Engineer: How does a small protein grip a site that mixes exposed hydrophobic side chains with charges of both signs? The target is the reductase component of p-hydroxyphenylacetate 3-hydroxylase from Cardiobacteriaceae, and the binder is a helical minibinder of 81 residues.

Target: MIDAHEFKAAMRLFASGITVLTWKGADTPVQGITVSAFSSLSLHPPLVLFCIDQDAYIYPELCEQKTLIINILAEGQTDLAYQFASGDRSQLEEHLSTANNAALPMLKNAQANLVVNIVNRLAQGDHDIFIAEIQESHIYPERGPLLYYNSRIFHKDAAH

Starting binder: MSFDERVREVNLRLIREGYRLIKSGAEEEEVKERLREIVLSQPPEVKNALKNVYINGDDFFFGLALDYIEERGEEIVEEER

Folding the sequences together gives this model.
Amino acid sequence: MIDAHEFKAAMRLFASGITVLTWKGADTPVQGITVSAFSSLSLHPPLVLFCIDQDAYIYPELCEQKTLIINILAEGQTDLAYQFASGDRSQLEEHLSTANNAALPMLKNAQANLVVNIVNRLAQGDHDIFIAEIQESHIYPERGPLLYYNSRIFHKDAAH
Amino acid sequence: MSFDERVREVNLRLIREGYRLIKSGAEEEEVKERLREIVLSQPPEVKNALKNVYINGDDFFFGLALDYIEERGEEIVEEER
Repeated sequence: MIDAHEFKAAMRLFASGITVLTWKGADTPVQGITVSAFSSLSLHPPLVLFCIDQDAYIYPELCEQKTLIINILAEGQTDLAYQFASGDRSQLEEHLSTANNAALPMLKNAQANLVVNIVNRLAQGDHDIFIAEIQESHIYPERGPLLYYNSRIFHKDAAH
Repeated sequence: MSFDERVREVNLRLIREGYRLIKSGAEEEEVKERLREIVLSQPPEVKNALKNVYINGDDFFFGLALDYIEERGEEIVEEER
């Protein structure tokens, strides 16, 4: 069985997008968390999954949500990625829209906003796998991606 | 000071310190350890909010911090004046 160093060394070679989960907080217009462990799962029904550390600050609140938004981030959104990872909730209102059928907060200017229902949750090791069914999507493929690779964040311009 | 204001204040301190270390030529591991020390010294609720990025050793979350420091660090240090 590999150790943590070997695990991290392998995982940093798998390039990924960056997502932020958002929902309506109890005392705030938006709550959420940045996630890189996201994948498509099924076409019929349309399922995705994401993985959340059971020790994450936001984990208990996330476990109470039935419906939330998965925001696939675009280039230029690294500030939001950091804010939702670090608990910095300053000046978020200007980045929000509720223009979706669930009236849930989603991030403006993302590559995609996915309105999802959580249909299953499975504890495995130190993370939970959340399985979610996509109900509604907003897609902006003209926007450049925000990417994670080899412990670094890349923008469309940075790839040049 | 509210919880949100405390987290914001600590975040600004982390970005300033990270930027100054990087400008001085510190290696990434030195930056990581120094910022981890700052977070470990915080009250439990602030430490808990920042642990994914600075405590748990997750390369993805620390990569977000490094990118933010590189993009915003100079601006944030200058705003301190």

Analyst: It has to cover residues such as the target's Y82 and A85 while accommodating acids like D55 and bases like R152. Nothing here has been made or assayed, so all structures and outcomes are computed. Each variant is compared with the parent, the best design so far.

Engineer: Binder V53, in helix 3, rests on target A85 and S86. Would V53→W likely compromise the hold on the target?

Analyst: Yes, the predicted hold loosens. Tryptophan keeps S86 but leaves A85, and binder N11 loses target Y82. The bulky ring probably shifts the binder out of position.

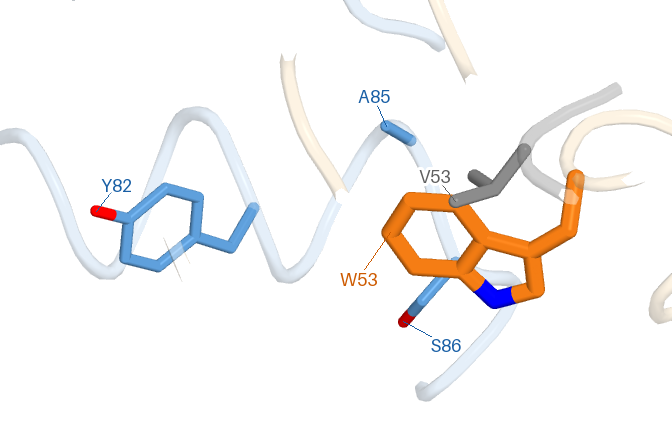
V53→W near target Y82, A85 and S86, with the old side chain gray, the new one orange and target residues blue. Dashes in these pictures mark polar contacts in a single prediction; the text follows the consensus of the predictions, so the two can differ.

Engineer: In helix 1, binder V7 lies against target G87. Is V7→N a stronger or weaker candidate?

Analyst: Neither; it seems equivalent. Asparagine hydrogen-bonds to the backbone of target S86, perhaps just repaying the lost packing. The parent keeps valine.

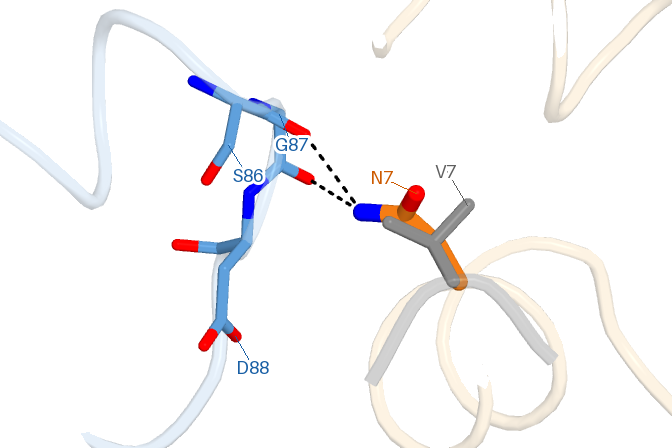
V7→N near target S86, G87 and D88.

Engineer: Binder K51, in helix 3, touches target D55 and A56, with a salt bridge to D55 and a hydrogen bond to its backbone. How would you describe the impact of K51→E?

Analyst: Negative, most likely. Glutamate finds no lasting partner, and binder N52 slips off target A56. An acid in place of a base presumably suits the neighborhood of D55 poorly.

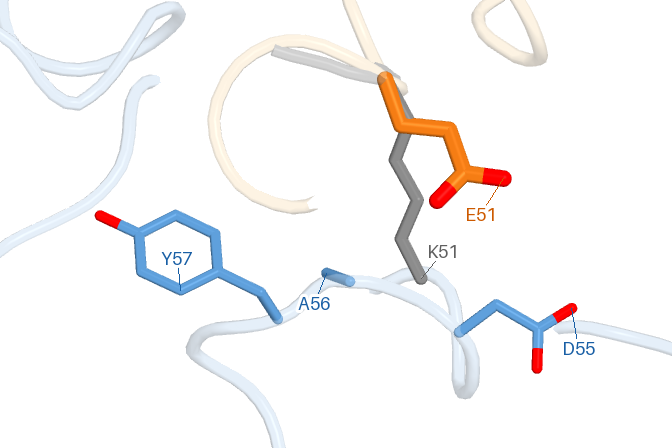
K51→E near target D55, A56 and Y57.

Engineer: Is K51→R, at that same link to target D55, expected to enhance or reduce affinity?

Analyst: Expected to do neither. Arginine only grazes D55, which suggests that positive charge nearby matters more than the exact bonds. Lysine stays.

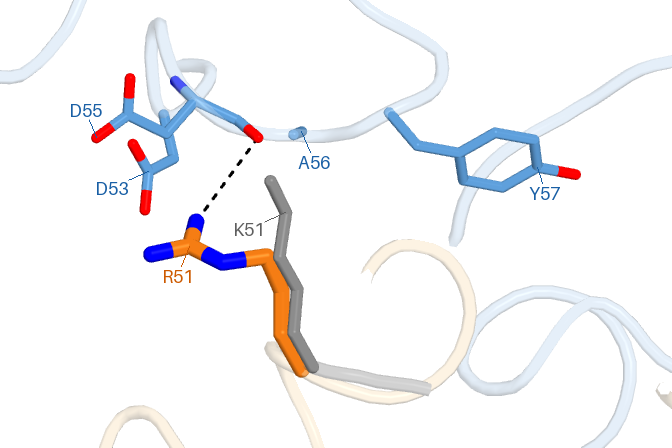
K51→R near target D53, D55, A56 and Y57.

Engineer: Next door, binder N52 sits against target A56. If N52→F were built, would it beat the parent?

Analyst: Probably not; it is predicted to fall short. The ring reaches target D53 and D55 as well as A56, but binder contacts with target Y57, T34 and T78 disappear. Covering two acids with a hydrophobic group may cost them favorable contact with water.

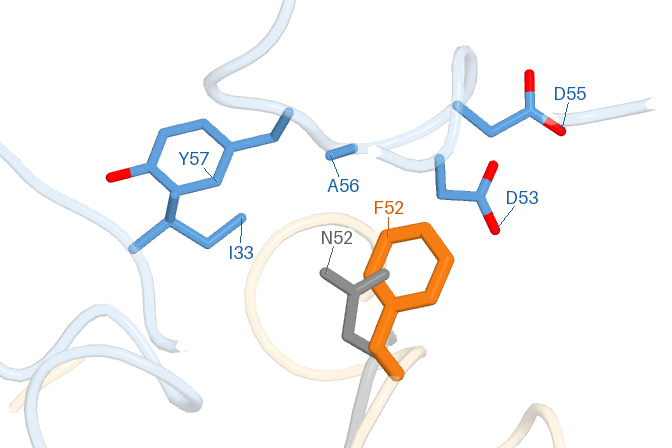
N52→F near target I33, D53, D55, A56 and Y57.

Engineer: In helix 4, binder L64 nestles among target T34, A81 and I153. Would L64→H weaken the hold?

Analyst: Yes, severely, in the prediction. Histidine hydrogen-bonds to the backbone of target T78 and Y82 and keeps A81 and I153, but leaves T34. The new bonds probably cannot pay for burying a polar ring in a largely nonpolar spot.

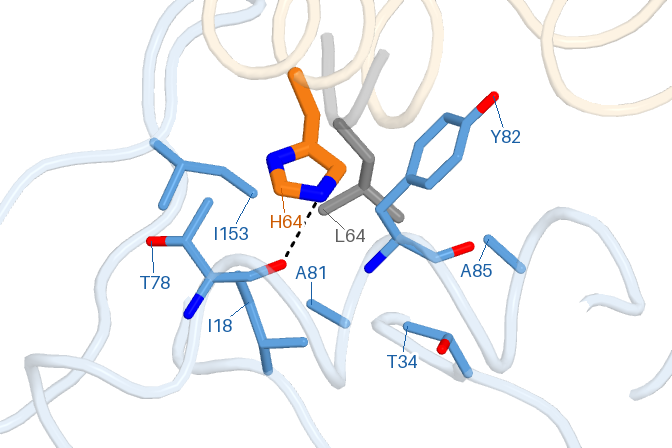
L64→H near target I18, T34, T78, A81, Y82, A85 and I153.

Engineer: Binder F61, on the same helix, covers target T34 and A85. Would F61→I make a stronger or weaker candidate?

Analyst: Much weaker, it seems. Isoleucine just brushes T34 and loses A85. Being hydrophobic is apparently not enough, since spanning both residues seems to need the ring's reach.

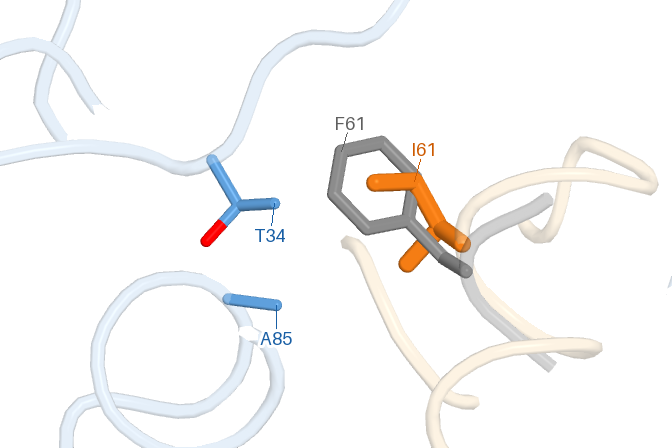
F61→I near target T34 and A85.

Engineer: One turn along, binder A65 meets target Y82. What impact would A65→I have?

Analyst: Strongly negative, most likely. Isoleucine still touches Y82, but binder V7, V53 and F61 lose target G87, S86 and T34, respectively. The larger side chain probably acts as a wedge between the proteins.

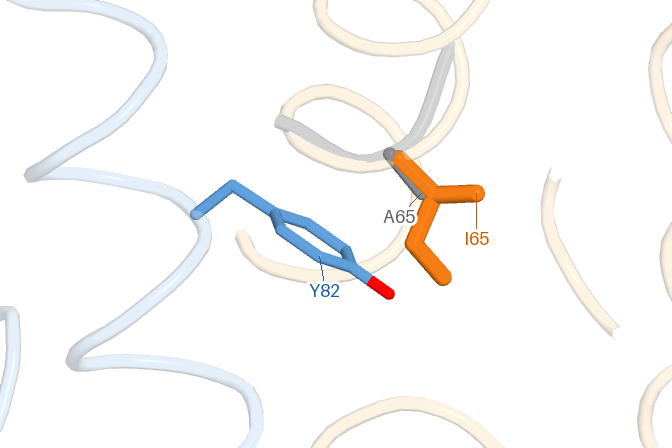
A65→I near target Y82.

Engineer: Back to binder V53, on target A85 and S86. Should V53→F enhance or reduce affinity?

Analyst: It is expected to reduce it sharply. Phenylalanine keeps both contacts, yet binder V7 loses target G87 and N11 loses target Y82, as with tryptophan. Both rings seem to displace helix 1, though the contacts don't explain why the smaller one fares worse.

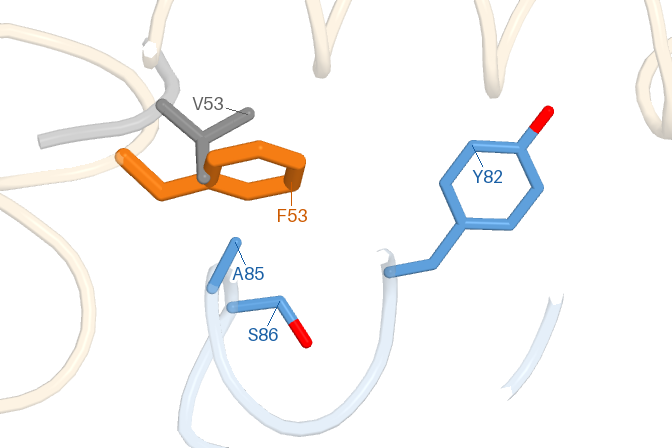
V53→F near target Y82, A85 and S86.

Engineer: Would K51→M, replacing the binder lysine paired with target D55, outdo the parent?

Analyst: Probably not; predicted binding is weaker. Methionine makes no persistent target contact. It resembles lysine in shape but is neutral, which again points to charge.

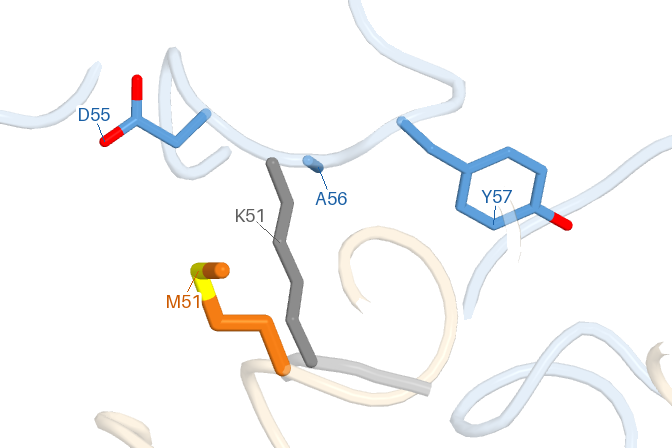
K51→M near target D55, A56 and Y57.

Engineer: Binder A49, in helix 3, only skims target Y57, A85, S86 and G87. Is A49→V likely to compromise the hold?

Analyst: Unlikely; the hold would probably tighten. Valine settles against target Y57, while binder N48 gives up that contact. The extra methyl groups plausibly fill spare room beside the ring. This variant becomes the parent.

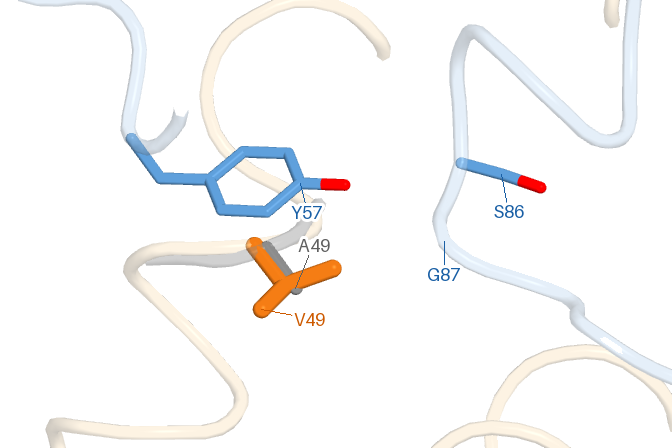
A49→V near target Y57, S86 and G87.

Engineer: In this parent, binder N52 makes only glancing contact with target A56. Is N52→D a stronger or weaker candidate?

Analyst: It seems equivalent. Aspartate rests on A56 and hydrogen-bonds to the backbone of target Y57, a gain perhaps offset by the target acids nearby. Asparagine stays.

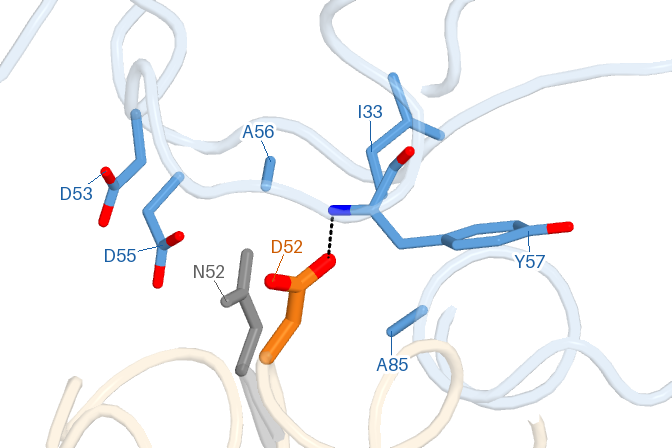
N52→D near target I33, D53, D55, A56, Y57 and A85.

Engineer: Binder R8, in helix 1, now forms a salt bridge with target D88, and both touches and hydrogen-bonds to S90. What is the impact of R8→H?

Analyst: Positive, most likely. Histidine lies against both residues and hydrogen-bonds to each, while binder V49 gains target G87. A compact polar ring may fit this loop more closely than a long, flexible arginine. H8 is carried forward.

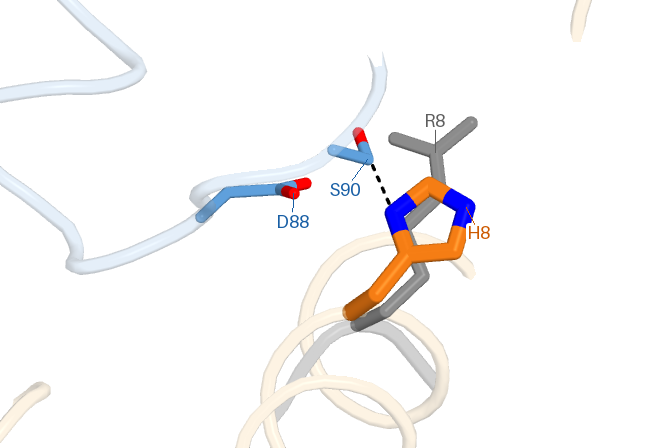
R8→H near target D88 and S90.

Engineer: Binder L14, also in helix 1, has no consistent target contact. Is L14→V expected to raise or lower affinity?

Analyst: Neither is expected. Valine comes just within reach of target Y82, probably too lightly to matter. Leucine remains.

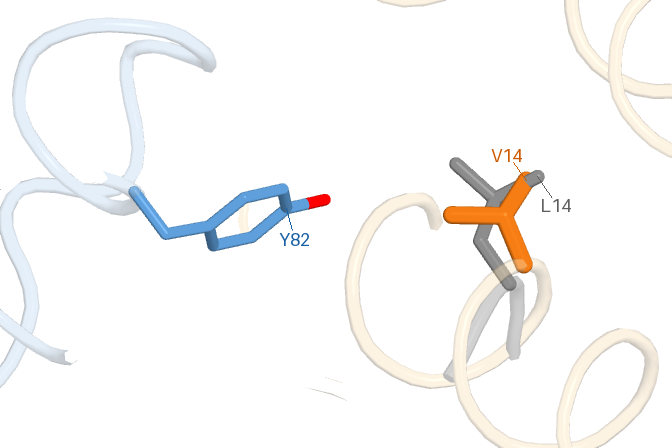
L14→V near target Y82.

Engineer: Binder K51 still has its salt bridge and backbone hydrogen bond to target D55. Would a K51→L variant beat this parent?

Analyst: Probably not; it is modelled as weaker. Leucine hardly reaches D55. Glutamate, methionine and leucine all fall short while arginine holds level, so positive charge is the likely requirement.

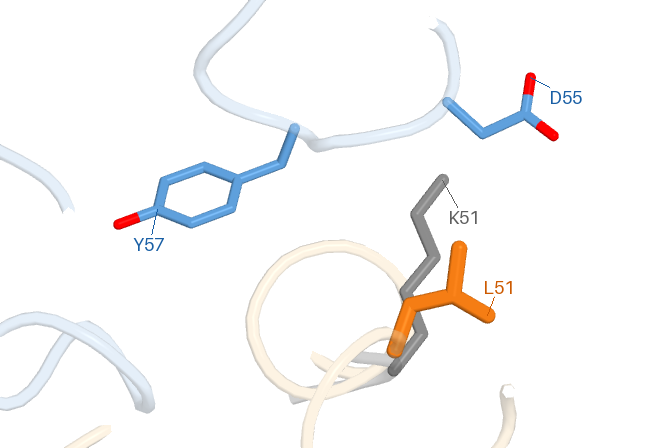
K51→L near target D55 and Y57.

Engineer: Binder D67, in helix 4, now lies against target R152 and I153, with a salt bridge to the first and a hydrogen bond to the backbone of the second. Would D67→S loosen the hold?

Analyst: Unlikely; the predicted hold tightens. Serine keeps both interactions with I153. Target R152 instead pairs with binder E28 and touches L66, and binder L64 gains target Y82. The smaller residue may let helix 4 sit closer while freeing R152 for other partners. S67 joins the parent.

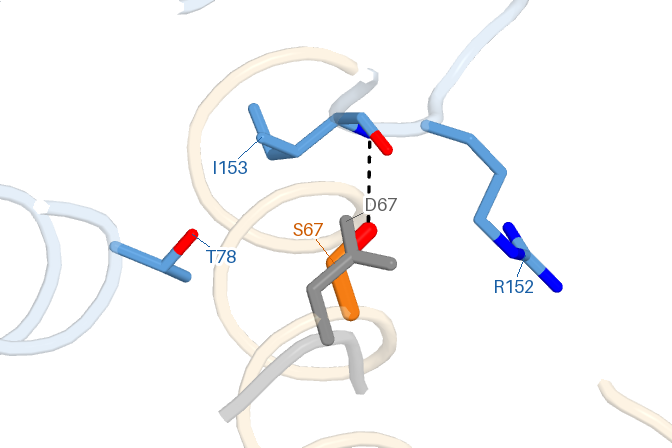
D67→S near target T78, R152 and I153.

Engineer: Farther along helix 4, binder R72 has a salt bridge with target D79. Would R72→Q be stronger or weaker?

Analyst: Neither, it seems. Glutamine makes no stable target contact, so that ion pair probably adds little, as is common where water competes. Arginine is kept.

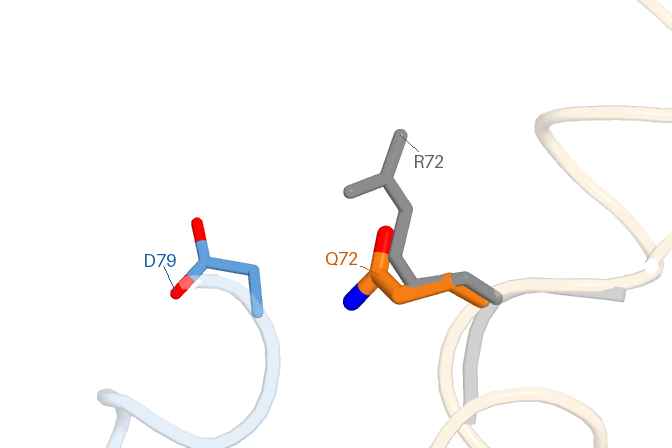
R72→Q near target D79.

Engineer: Binder D59, early in helix 4, touches target K8 and forms a salt bridge with R12. How would D59→E affect binding?

Analyst: Negligibly, most likely. Glutamate keeps both interactions, presumably because those flexible basic side chains accommodate either length. Aspartate stays.

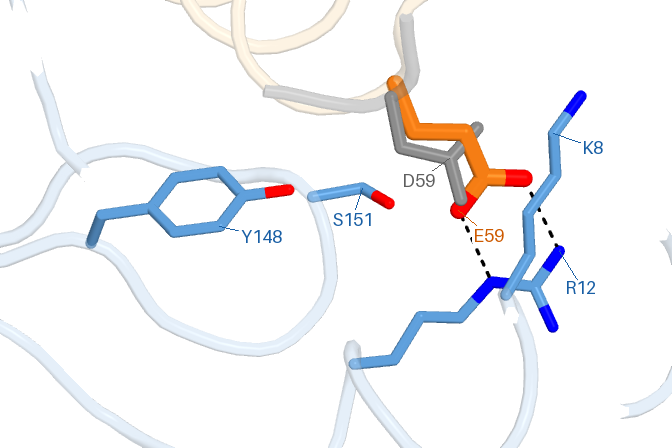
D59→E near target K8, R12, Y148 and S151.

Engineer: Where does that leave the binder?

Analyst: The best design carries A49→V, R8→H and D67→S. It is predicted to bind far better than the start, and its modelled interface is a confident one.

Final binder: MSFDERVHEVNLRLIREGYRLIKSGAEEEEVKERLREIVLSQPPEVKNVLKNVYINGDDFFFGLALSYIEERGEEIVEEER

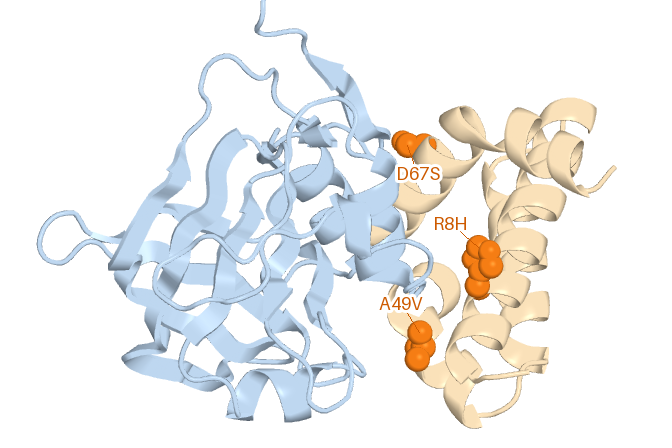
The final complex, with the target pale blue, the binder pale orange and side chains that differ from the start as orange spheres.

Engineer: So what does this target want from a binder?

Analyst: The predictions favor a closely fitted nonpolar core. That means the binder's F61 ring across target T34 and A85, L64 against target A81 and I153, a tiny A65 facing target Y82, and a compact V53 on target A85. Binder F60 also lies across target I18, T34, V35, S36 and Y148, though no variant probes it.

Around that core, they favor binder V49 against target Y57, a positive charge at binder position 51 near target D55, H8 at target D88 and S90, and a small, polar S67 at the backbone of target I153. Binder positions 7, 14, 59 and 72 appear to tolerate the replacements tried.

They argue against rings at binder positions 52 and 53, a shorter side chain at 61, a polar one at 64, added bulk at 65, and a neutral or acidic residue at 51. Above all, they favor side chains that fit without dislodging their neighbors, even over ones that add a hydrogen bond or salt bridge.